Q: The target is an OmpR/PhoB-type domain-containing protein from Phytohabitans, with this sequence: MLRWLDREVELTRLEHDFLHRLLDAPGQVLTYERLHLEVWGNQHLGRGSDIHSVVRRVRRKLAEVQAAATIHAVRGVGFRLTAA

The starting binder is an antibody Fv: VH: QVQLTESGPGLVAPSQSLSITCTVSGFPLTNYNVHWVRQPPGKGLEWLVVIWAFGLISYNSALKSRLSISKDNSKSQVFLKMNSLQTDDTAMYYCARRDALDYWGQGTTLTVSS VL: DIELTQSPATLSVTPGDSVSLSCRASQSVSRILHWYQQKSHESPRLLIKYVSTLESGIPSRFSGSGSGTDFTLSINSVETEDFGMYFCQQSSNFRLTFGGGTKLEIK

The two are predicted to dock like this:
């Protein structure tokens, strides 16, 4: 369950772990390699669990709760989270 | 050169409030979350609360009604308040950075006694 | 809340022995599980983050493994400096819990 102020939305485990990792390092670029190791455990987890699918769903869920945070793609490198 | 330092009253009477401060250096509070963790004498670790870099707060659910946390980013300080103290709140109180908790303060002892 | 159960409560060993410490979660914590060491009169020290990533400055004799609900901290060839308390910690629901600890002591 992601809760921001008085709004909430359910996260899958992978969505939670991804967002948690970004929240712990705001403003820092986390590389594809680091995210795969620390969030995915270097495993293939089946349909819809690739990094880009997870990011798309997390962005949508952050928008649903009107979170003051934005996930930025850093092309060819990874992702970072900043305050809105 | 990352450092966290707790400061608090040491001894407090039951039913009163605890106010303790975590002063940090070597990193900006705008970019790092800070946790409070306590340890009663001879016992394990109990997480209390986190204030996230963006100002969101998550509490230990059992203690939420008694806890409040705030920070001053410009002074590099995080403030913990705990109300309605009892003798079983006697513990070492730590502040720590991130999750994993990669840097810890040395702790400040709180004794709750008449 | 998610409970973490550490076993054994105490391990008595001779320096040079290899040991494994267990941490079991009441429900899956995925890979958000970390290990700490605490020596007498000191603050806890992070050893391993995200199950298996060794923190900078921690000797390579420490390693971590596991996933989901069952996790292990391994120490290959225990040294005298390794005696103390070991705690696991999870934060898979944006709230943290610690295990009760395992005391590693000299036999």

How does it sit on the target?

A: All structures and binding effects here are computed, and none has been checked by experiment. Numbering is sequential along each chain. Binder residues carry VH or VL, and unlabelled residues are the target's.

The Fv straddles the helix running through Arg13, His16, Asp17, His20, Arg21, Leu23 and Asp24. VL covers much of it and reaches Glu38 on another helix. VH Arg98 forms a salt bridge with Asp24, while VH Phe54 rests in a largely nonpolar patch around Leu23 and Ala83.

Q: What does the first trial, VL p.Tyr50Trp, do?

A: VL Tyr50 lies against Arg21 and Glu38. The calculation is essentially indifferent to the edit, so the start remains the baseline. The larger ring also reaches His20, but VL Ser91 trades its side-chain hydrogen bond to His20 for a backbone one, and the changes may cancel.

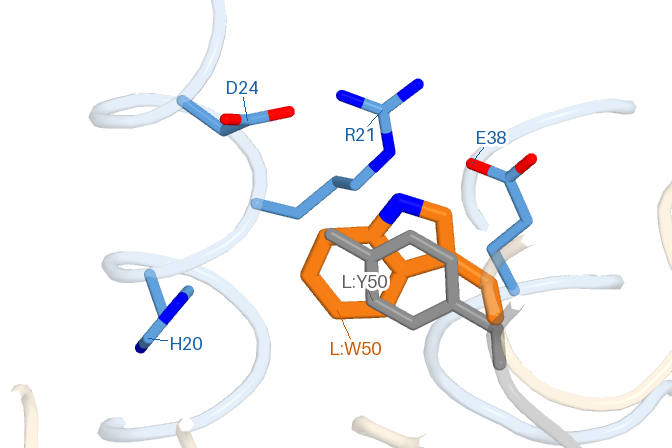
VL p.Tyr50Trp, with the old side chain gray, the new one orange, and target His20, Arg21, Asp24 and Glu38 blue. Each close-up shows one of several predicted models, with close polar atoms joined by dashes; the description keeps to bonds found in a majority of the models.

Q: And VH p.Phe54Ser + VL p.Asn93Ala?

A: VH Phe54 contacts Leu23, Pro26, Ala69, Leu81, Thr82 and Ala83, whereas VL Asn93 only grazes His16. The pair is strongly disfavored, and no reliable binding arrangement emerges. Losing the ring from the nonpolar patch is the likelier cause, though neither edit is isolated.

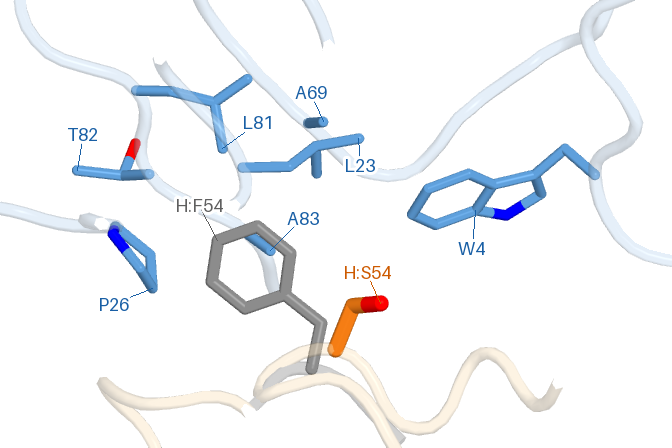
VH p.Phe54Ser beside target Leu23, Pro26, Leu81 and Ala83.

Q: What about VL p.Tyr50Trp + VL p.Ser92Phe?

A: VL Tyr50 meets Arg21 and Glu38, and VL Ser92 makes a backbone hydrogen bond to His16. The calculation favors this pair, which becomes the baseline. The tryptophan adds His20 and Asp24, while the phenylalanine keeps the backbone bond and lies against His16. Since tryptophan alone changes little, covering His16 probably supplies the gain, at least alongside it.

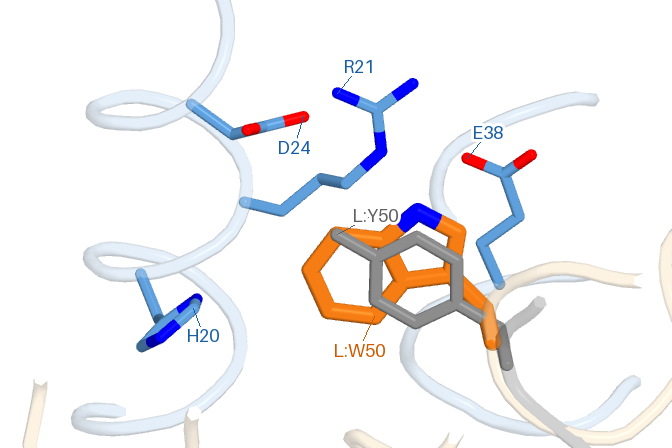
VL p.Tyr50Trp among target His20, Arg21, Asp24 and Glu38.

Q: How does VH p.Ala53Ile + VH p.Phe54Leu + VL p.Phe92Thr fare?

A: VH Ala53 touches Pro26, VH Phe54 spans the nonpolar patch, and VL Phe92 covers His16. This combination is disfavored. Isoleucine keeps Pro26, but leucine reaches only Trp4 and Ala83, and threonine merely brushes Arg13 and His16. The loss of aromatic surface plausibly accounts for it.

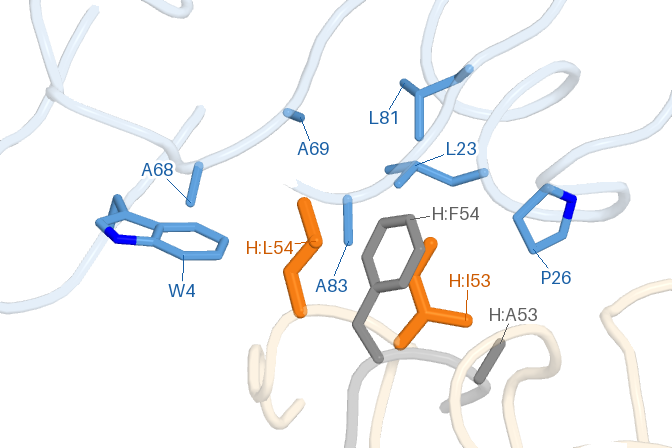
VH p.Phe54Leu + VH p.Ala53Ile near target Trp4, Leu23, Pro26 and Ala83.

Q: What happens with VL p.Thr53Ser?

A: VL Thr53 rests on Glu38. Serine is favored by the calculation and joins the baseline. It hydrogen-bonds to Glu38 and also touches Leu37. Removing the methyl group may let the hydroxyl turn toward the carboxylate.

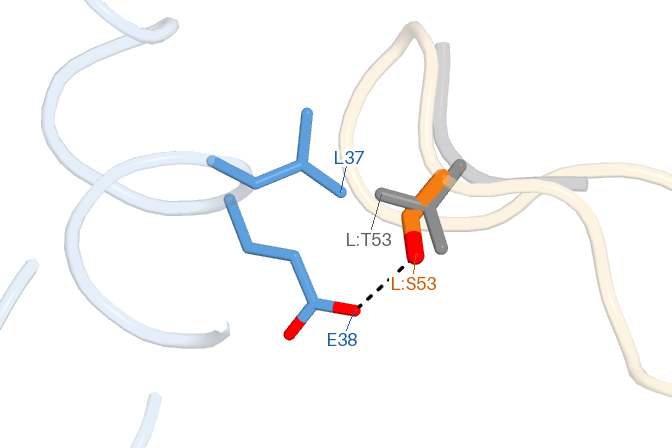
VL p.Thr53Ser beside target Leu37 and Glu38.

Q: And VH p.Arg98Tyr + VL p.Ser91Phe?

A: VH Arg98 pairs with Asp24, close to the like-charged Arg21, and VL Ser91 has a backbone bond to His20. The calculation strongly disfavors the change. Tyrosine touches Asp24 and phenylalanine presses on His20, but the salt bridge disappears, as do hydrogen bonds from VH Asp99 to Asp24 and VH Tyr32 to Gln28. The added packing apparently cannot replace these polar links.

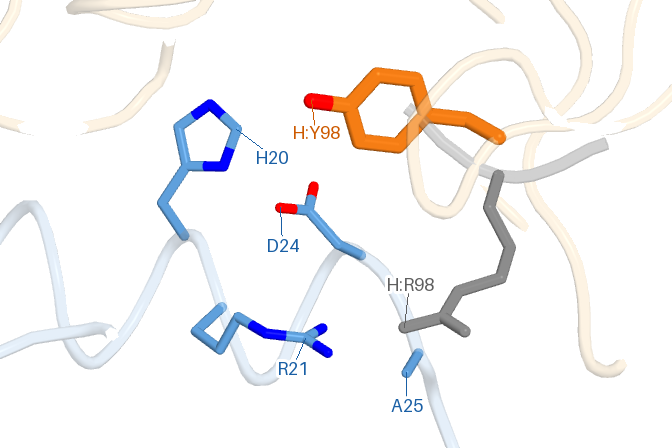
VH p.Arg98Tyr with target His20, Arg21 and Asp24.

Q: What does VH p.Phe54Pro do?

A: In this baseline's model, VH Phe54 sits on Leu23 and Ala83. Proline is heavily disfavored, leaving no dependable placement for the Fv. This single edit shows that the position matters, probably because proline lacks the aromatic ring's reach and may also distort the loop.

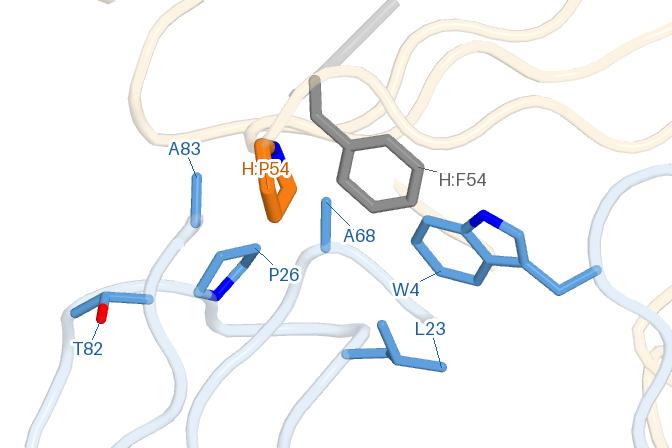
VH p.Phe54Pro near target Trp4, Leu23, Pro26 and Ala83.

Q: How about VH p.Ala53Glu + VH p.Ala100Lys + VL p.Trp50Tyr?

A: The alanines skim Pro26 and Asp24, respectively, and VL Trp50 contacts His20, Arg21 and Glu38. The set is strongly disfavored, with a complex too uncertain to read. Fitting long, charged side chains where methyl groups sat could be costly, but no contacts confirm that.

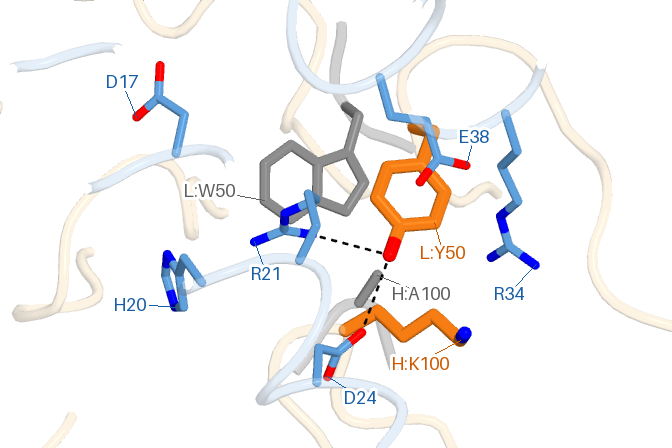
VL p.Trp50Tyr + VH p.Ala100Lys with target His20, Arg21, Asp24 and Glu38.

Q: What comes of VH p.Ser58Ala + VL p.Ser53Thr + VL p.Phe92Tyr?

A: VH Ser58 has no consistent contact, VL Ser53 hydrogen-bonds to Glu38, and VL Phe92 covers His16. The calculation disfavors this trial by a wide margin. Tyrosine preserves the His16 contacts, but threonine lacks the Glu38 bond, and VL Trp50 loses His20. That fits the earlier preference for VL Ser53, without clearly explaining so large a drop.

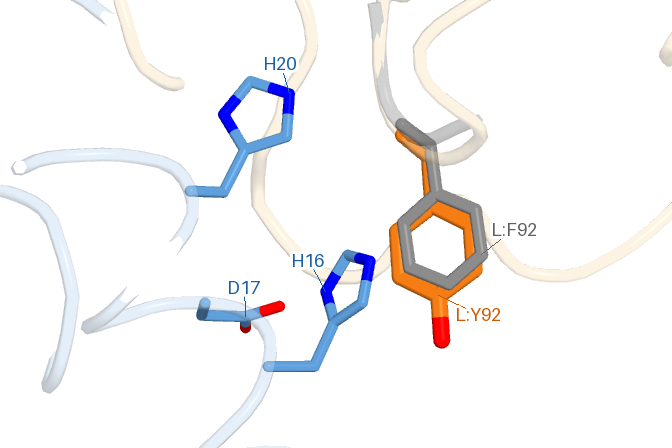
VL p.Phe92Tyr beside target His16, Asp17 and His20.

Q: And VH p.Phe54His + VL p.Ser91Ile?

A: VH Phe54 touches Leu23 and Ala83, and VL Ser91 has its backbone bond to His20. These edits are strongly disfavored. Histidine meets Leu81, Thr82 and Ala83 but leaves Leu23. Isoleucine adds packing on His20, while contacts with Gln28 and Gly41 vanish elsewhere. A more polar ring, crowding at His20, or both could be responsible.

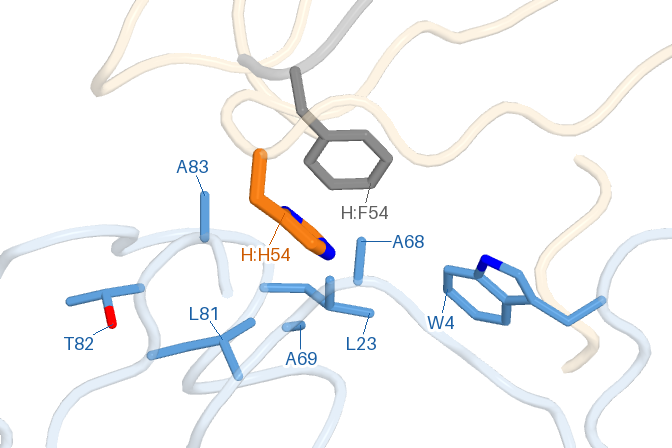
VH p.Phe54His near target Leu23, Leu81, Thr82 and Ala83.

Q: What about VH p.Arg98Asn + VH p.Ala100Arg + VL p.Arg31Val?

A: VH Arg98 pairs with Asp24, which VH Ala100 grazes. VL Arg31 touches Gly41 and hydrogen-bonds to the backbone of Leu37 and Glu38. The calculation heavily disfavors the trio and finds no convincing arrangement. Removing polar anchors on both helices is a plausible cause, though the new arginine may contribute.

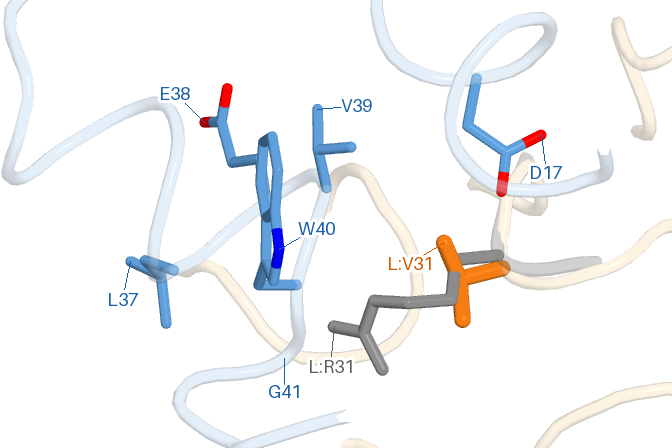
VL p.Arg31Val, laid onto the baseline's pose, beside target Leu37, Glu38 and Gly41.

Q: How does VH p.Leu56Gln + VH p.Leu101Ile + VL p.Ile32Leu fare?

A: Neither VH leucine holds a steady contact in the baseline, and VL Ile32 touches His20. The combination is favored, and all three edits carry forward. VL Leu32 reaches Asp17 as well as His20, VH Gln56 brushes Trp4, and VH Ile101 makes no lasting contact. VL Ser30 also gains a hydrogen bond to Arg13. Leucine's branching may fit the helix better, but the credit cannot be divided.

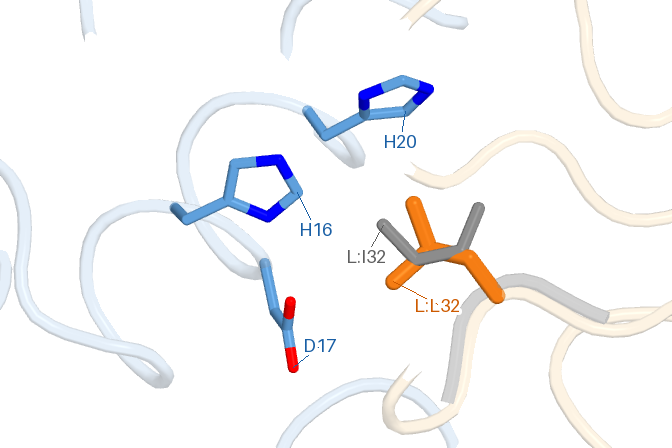
VL p.Ile32Leu with target His16, Asp17 and His20.

Q: What happens with VH p.Ala100Leu + VL p.Ser52Val?

A: VH Ala100 only just reaches Asp24, as VL Ser52 does Leu37. The pair is strongly disfavored. Both replacements touch those partners more fully, yet VH Phe54 loses Leu23, and VH Arg98 and VH Asp99 give up some contact with Asp24. The extra bulk may nudge the VH loops out of position.

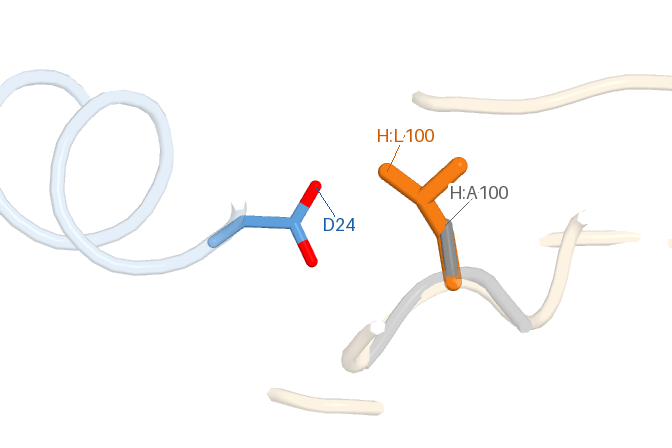
VH p.Ala100Leu beside target Asp24.

Q: And VL p.Ser53Phe?

A: VL Ser53 now hydrogen-bonds to both Arg34 and Glu38. The calculation sharply disfavors phenylalanine. It lies against Leu37 and Glu38 but makes neither bond, and VH Phe54 loses Trp4 and Leu23. Together with the threonine result, this suggests that the charged site suits a small, unhindered hydroxyl.

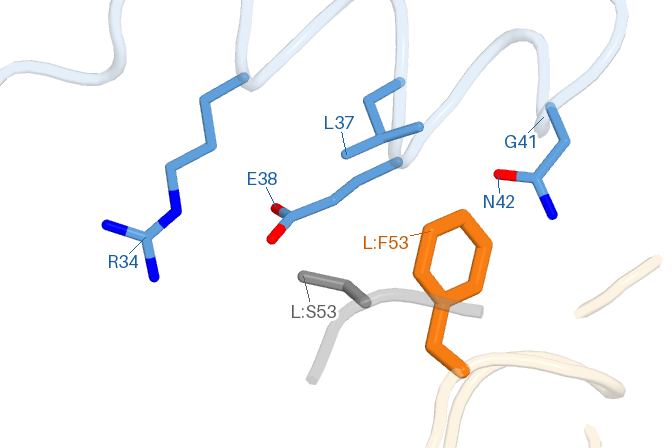
VL p.Ser53Phe near target Arg34, Leu37 and Glu38.

Q: What does VH p.Trp52Glu + VH p.Asp99Glu + VL p.Ser30Phe do?

A: VH Trp52 grazes Leu23, VH Asp99 has a backbone bond to Asp24 despite their like charges, and VL Ser30 hydrogen-bonds to Arg13 and Asp17. This trial is disfavored. VH Glu52 finds no steady partner, VH Glu99 adds a bond to His20, and VL Phe30 covers Arg13, His16 and Asp17. The serine's bonds and the VH Arg98 salt bridge are lost, which may outweigh those gains.

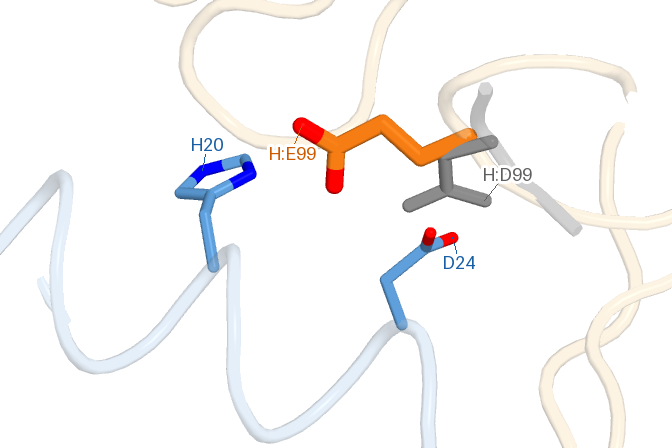
VH p.Asp99Glu with target His20 and Asp24.

Q: How about VH p.Arg98Asn + VL p.Trp50Asn?

A: VH Arg98 engages the side chain and backbone of Asp24, while VL Trp50 spreads over Asp17, His20, Arg21, Glu38 and Val39. Strongly disfavored by the calculation, the variant has no trustworthy pose. Asparagine is probably too small to fill one or both roles.

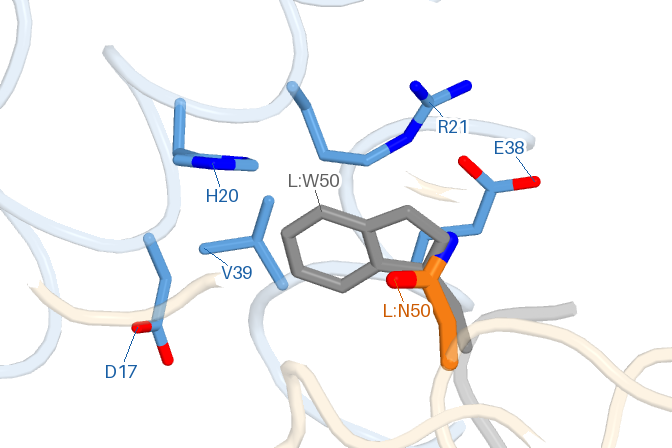
VL p.Trp50Asn among target Asp17, His20, Arg21, Glu38 and Val39.

Q: What comes of VH p.Asp99Asn + VL p.Trp50Tyr + VL p.Phe92Ser?

A: VH Asp99 sits against Asp24, VL Trp50 bridges the helices, and VL Phe92 covers His16. The result is about level, so the baseline stays. Asparagine and serine keep the backbone bonds, and tyrosine touches Arg21 and Glu38 while hydrogen-bonding to Asp24. VH Arg98 loses its salt bridge but bonds to Gln28. New hydrogen bonds and less repulsion at Asp24 may offset the losses.

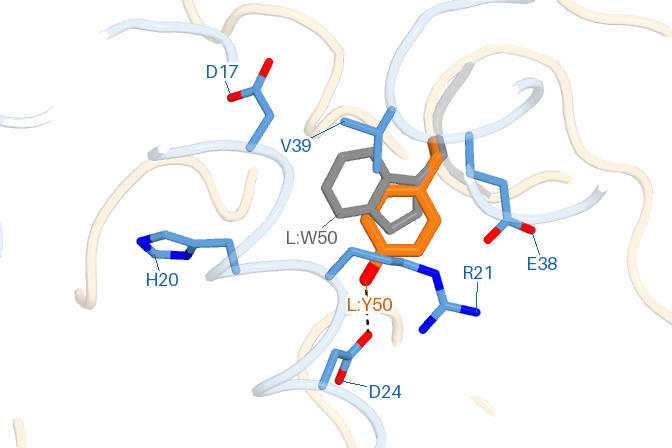
VL p.Trp50Tyr near target His20, Arg21, Asp24 and Glu38.

Q: And VH p.Ala53Pro + VH p.Asp99Glu?

A: VH Ala53 lightly touches Pro26, and VH Asp99 adjoins Asp24. The calculation disfavors the pair. Proline has no steady contact, and glutamate reaches His20 but keeps a negative charge beside Asp24. VL Trp50 gains Asp24 while losing Asp17 and His20, so the longer acid may disturb its neighbor, though proline could also be at fault.

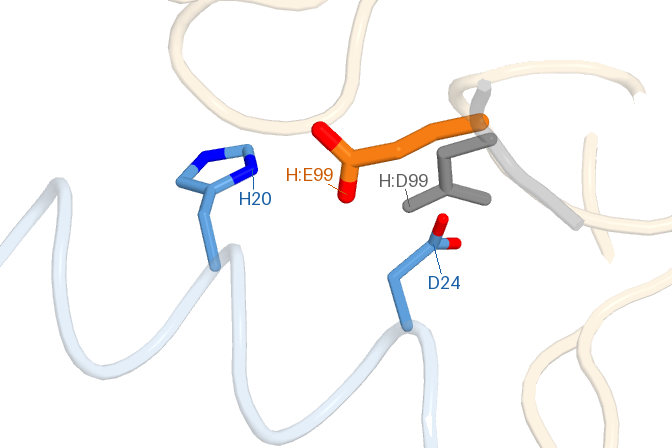
VH p.Asp99Glu beside target His20 and Asp24.

Q: Which design comes out best overall?

A: It carries VH p.Leu56Gln + VH p.Leu101Ile + VL p.Ile32Leu + VL p.Tyr50Trp + VL p.Thr53Ser + VL p.Ser92Phe. The calculation strongly favors it over the start and predicts its interface with confidence.

Its sequence is: VH: QVQLTESGPGLVAPSQSLSITCTVSGFPLTNYNVHWVRQPPGKGLEWLVVIWAFGQISYNSALKSRLSISKDNSKSQVFLKMNSLQTDDTAMYYCARRDAIDYWGQGTTLTVSS VL: DIELTQSPATLSVTPGDSVSLSCRASQSVSRLLHWYQQKSHESPRLLIKWVSSLESGIPSRFSGSGSGTDFTLSINSVETEDFGMYFCQQSFNFRLTFGGGTKLEIK

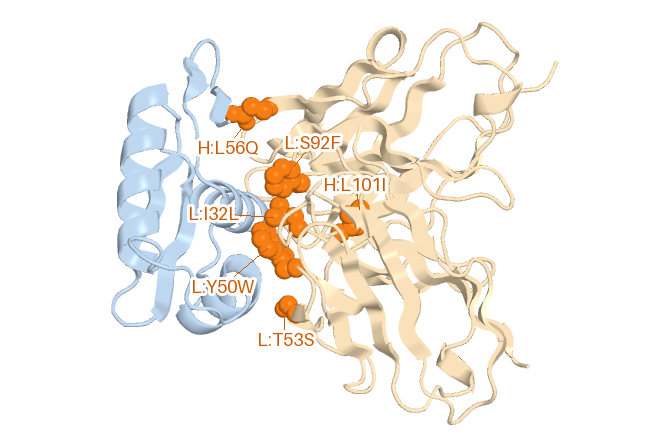
The final complex, with the target pale blue, the binder pale orange, and side chains that differ from the start as orange spheres.

Q: What does this target want from a binder?

A: The predictions favor a nonpolar aromatic ring, VH Phe54, on the patch around Leu23 and Ala83, and a small hydroxyl, VL Ser53, beside Arg34 and Glu38. Single edits support both.

Evidence from combined edits favors VL Trp50 between the helices, VL Phe92 on His16 and VL Leu32 against Asp17 and His20, although VL Tyr50 and VL Ser92 do about as well when accompanied by VH Asn99. It also supports keeping the polar contacts of VL Ser30, VL Arg31 and VH Arg98, though the salt bridge itself appears replaceable.

The predictions argue against replacing VH Phe54 or enlarging VL Ser53 and, less certainly, against adding bulk at VH Ala100 or VL Ser91 or lengthening VH Asp99. Extra local contact tends to be disfavored when it costs established contacts elsewhere.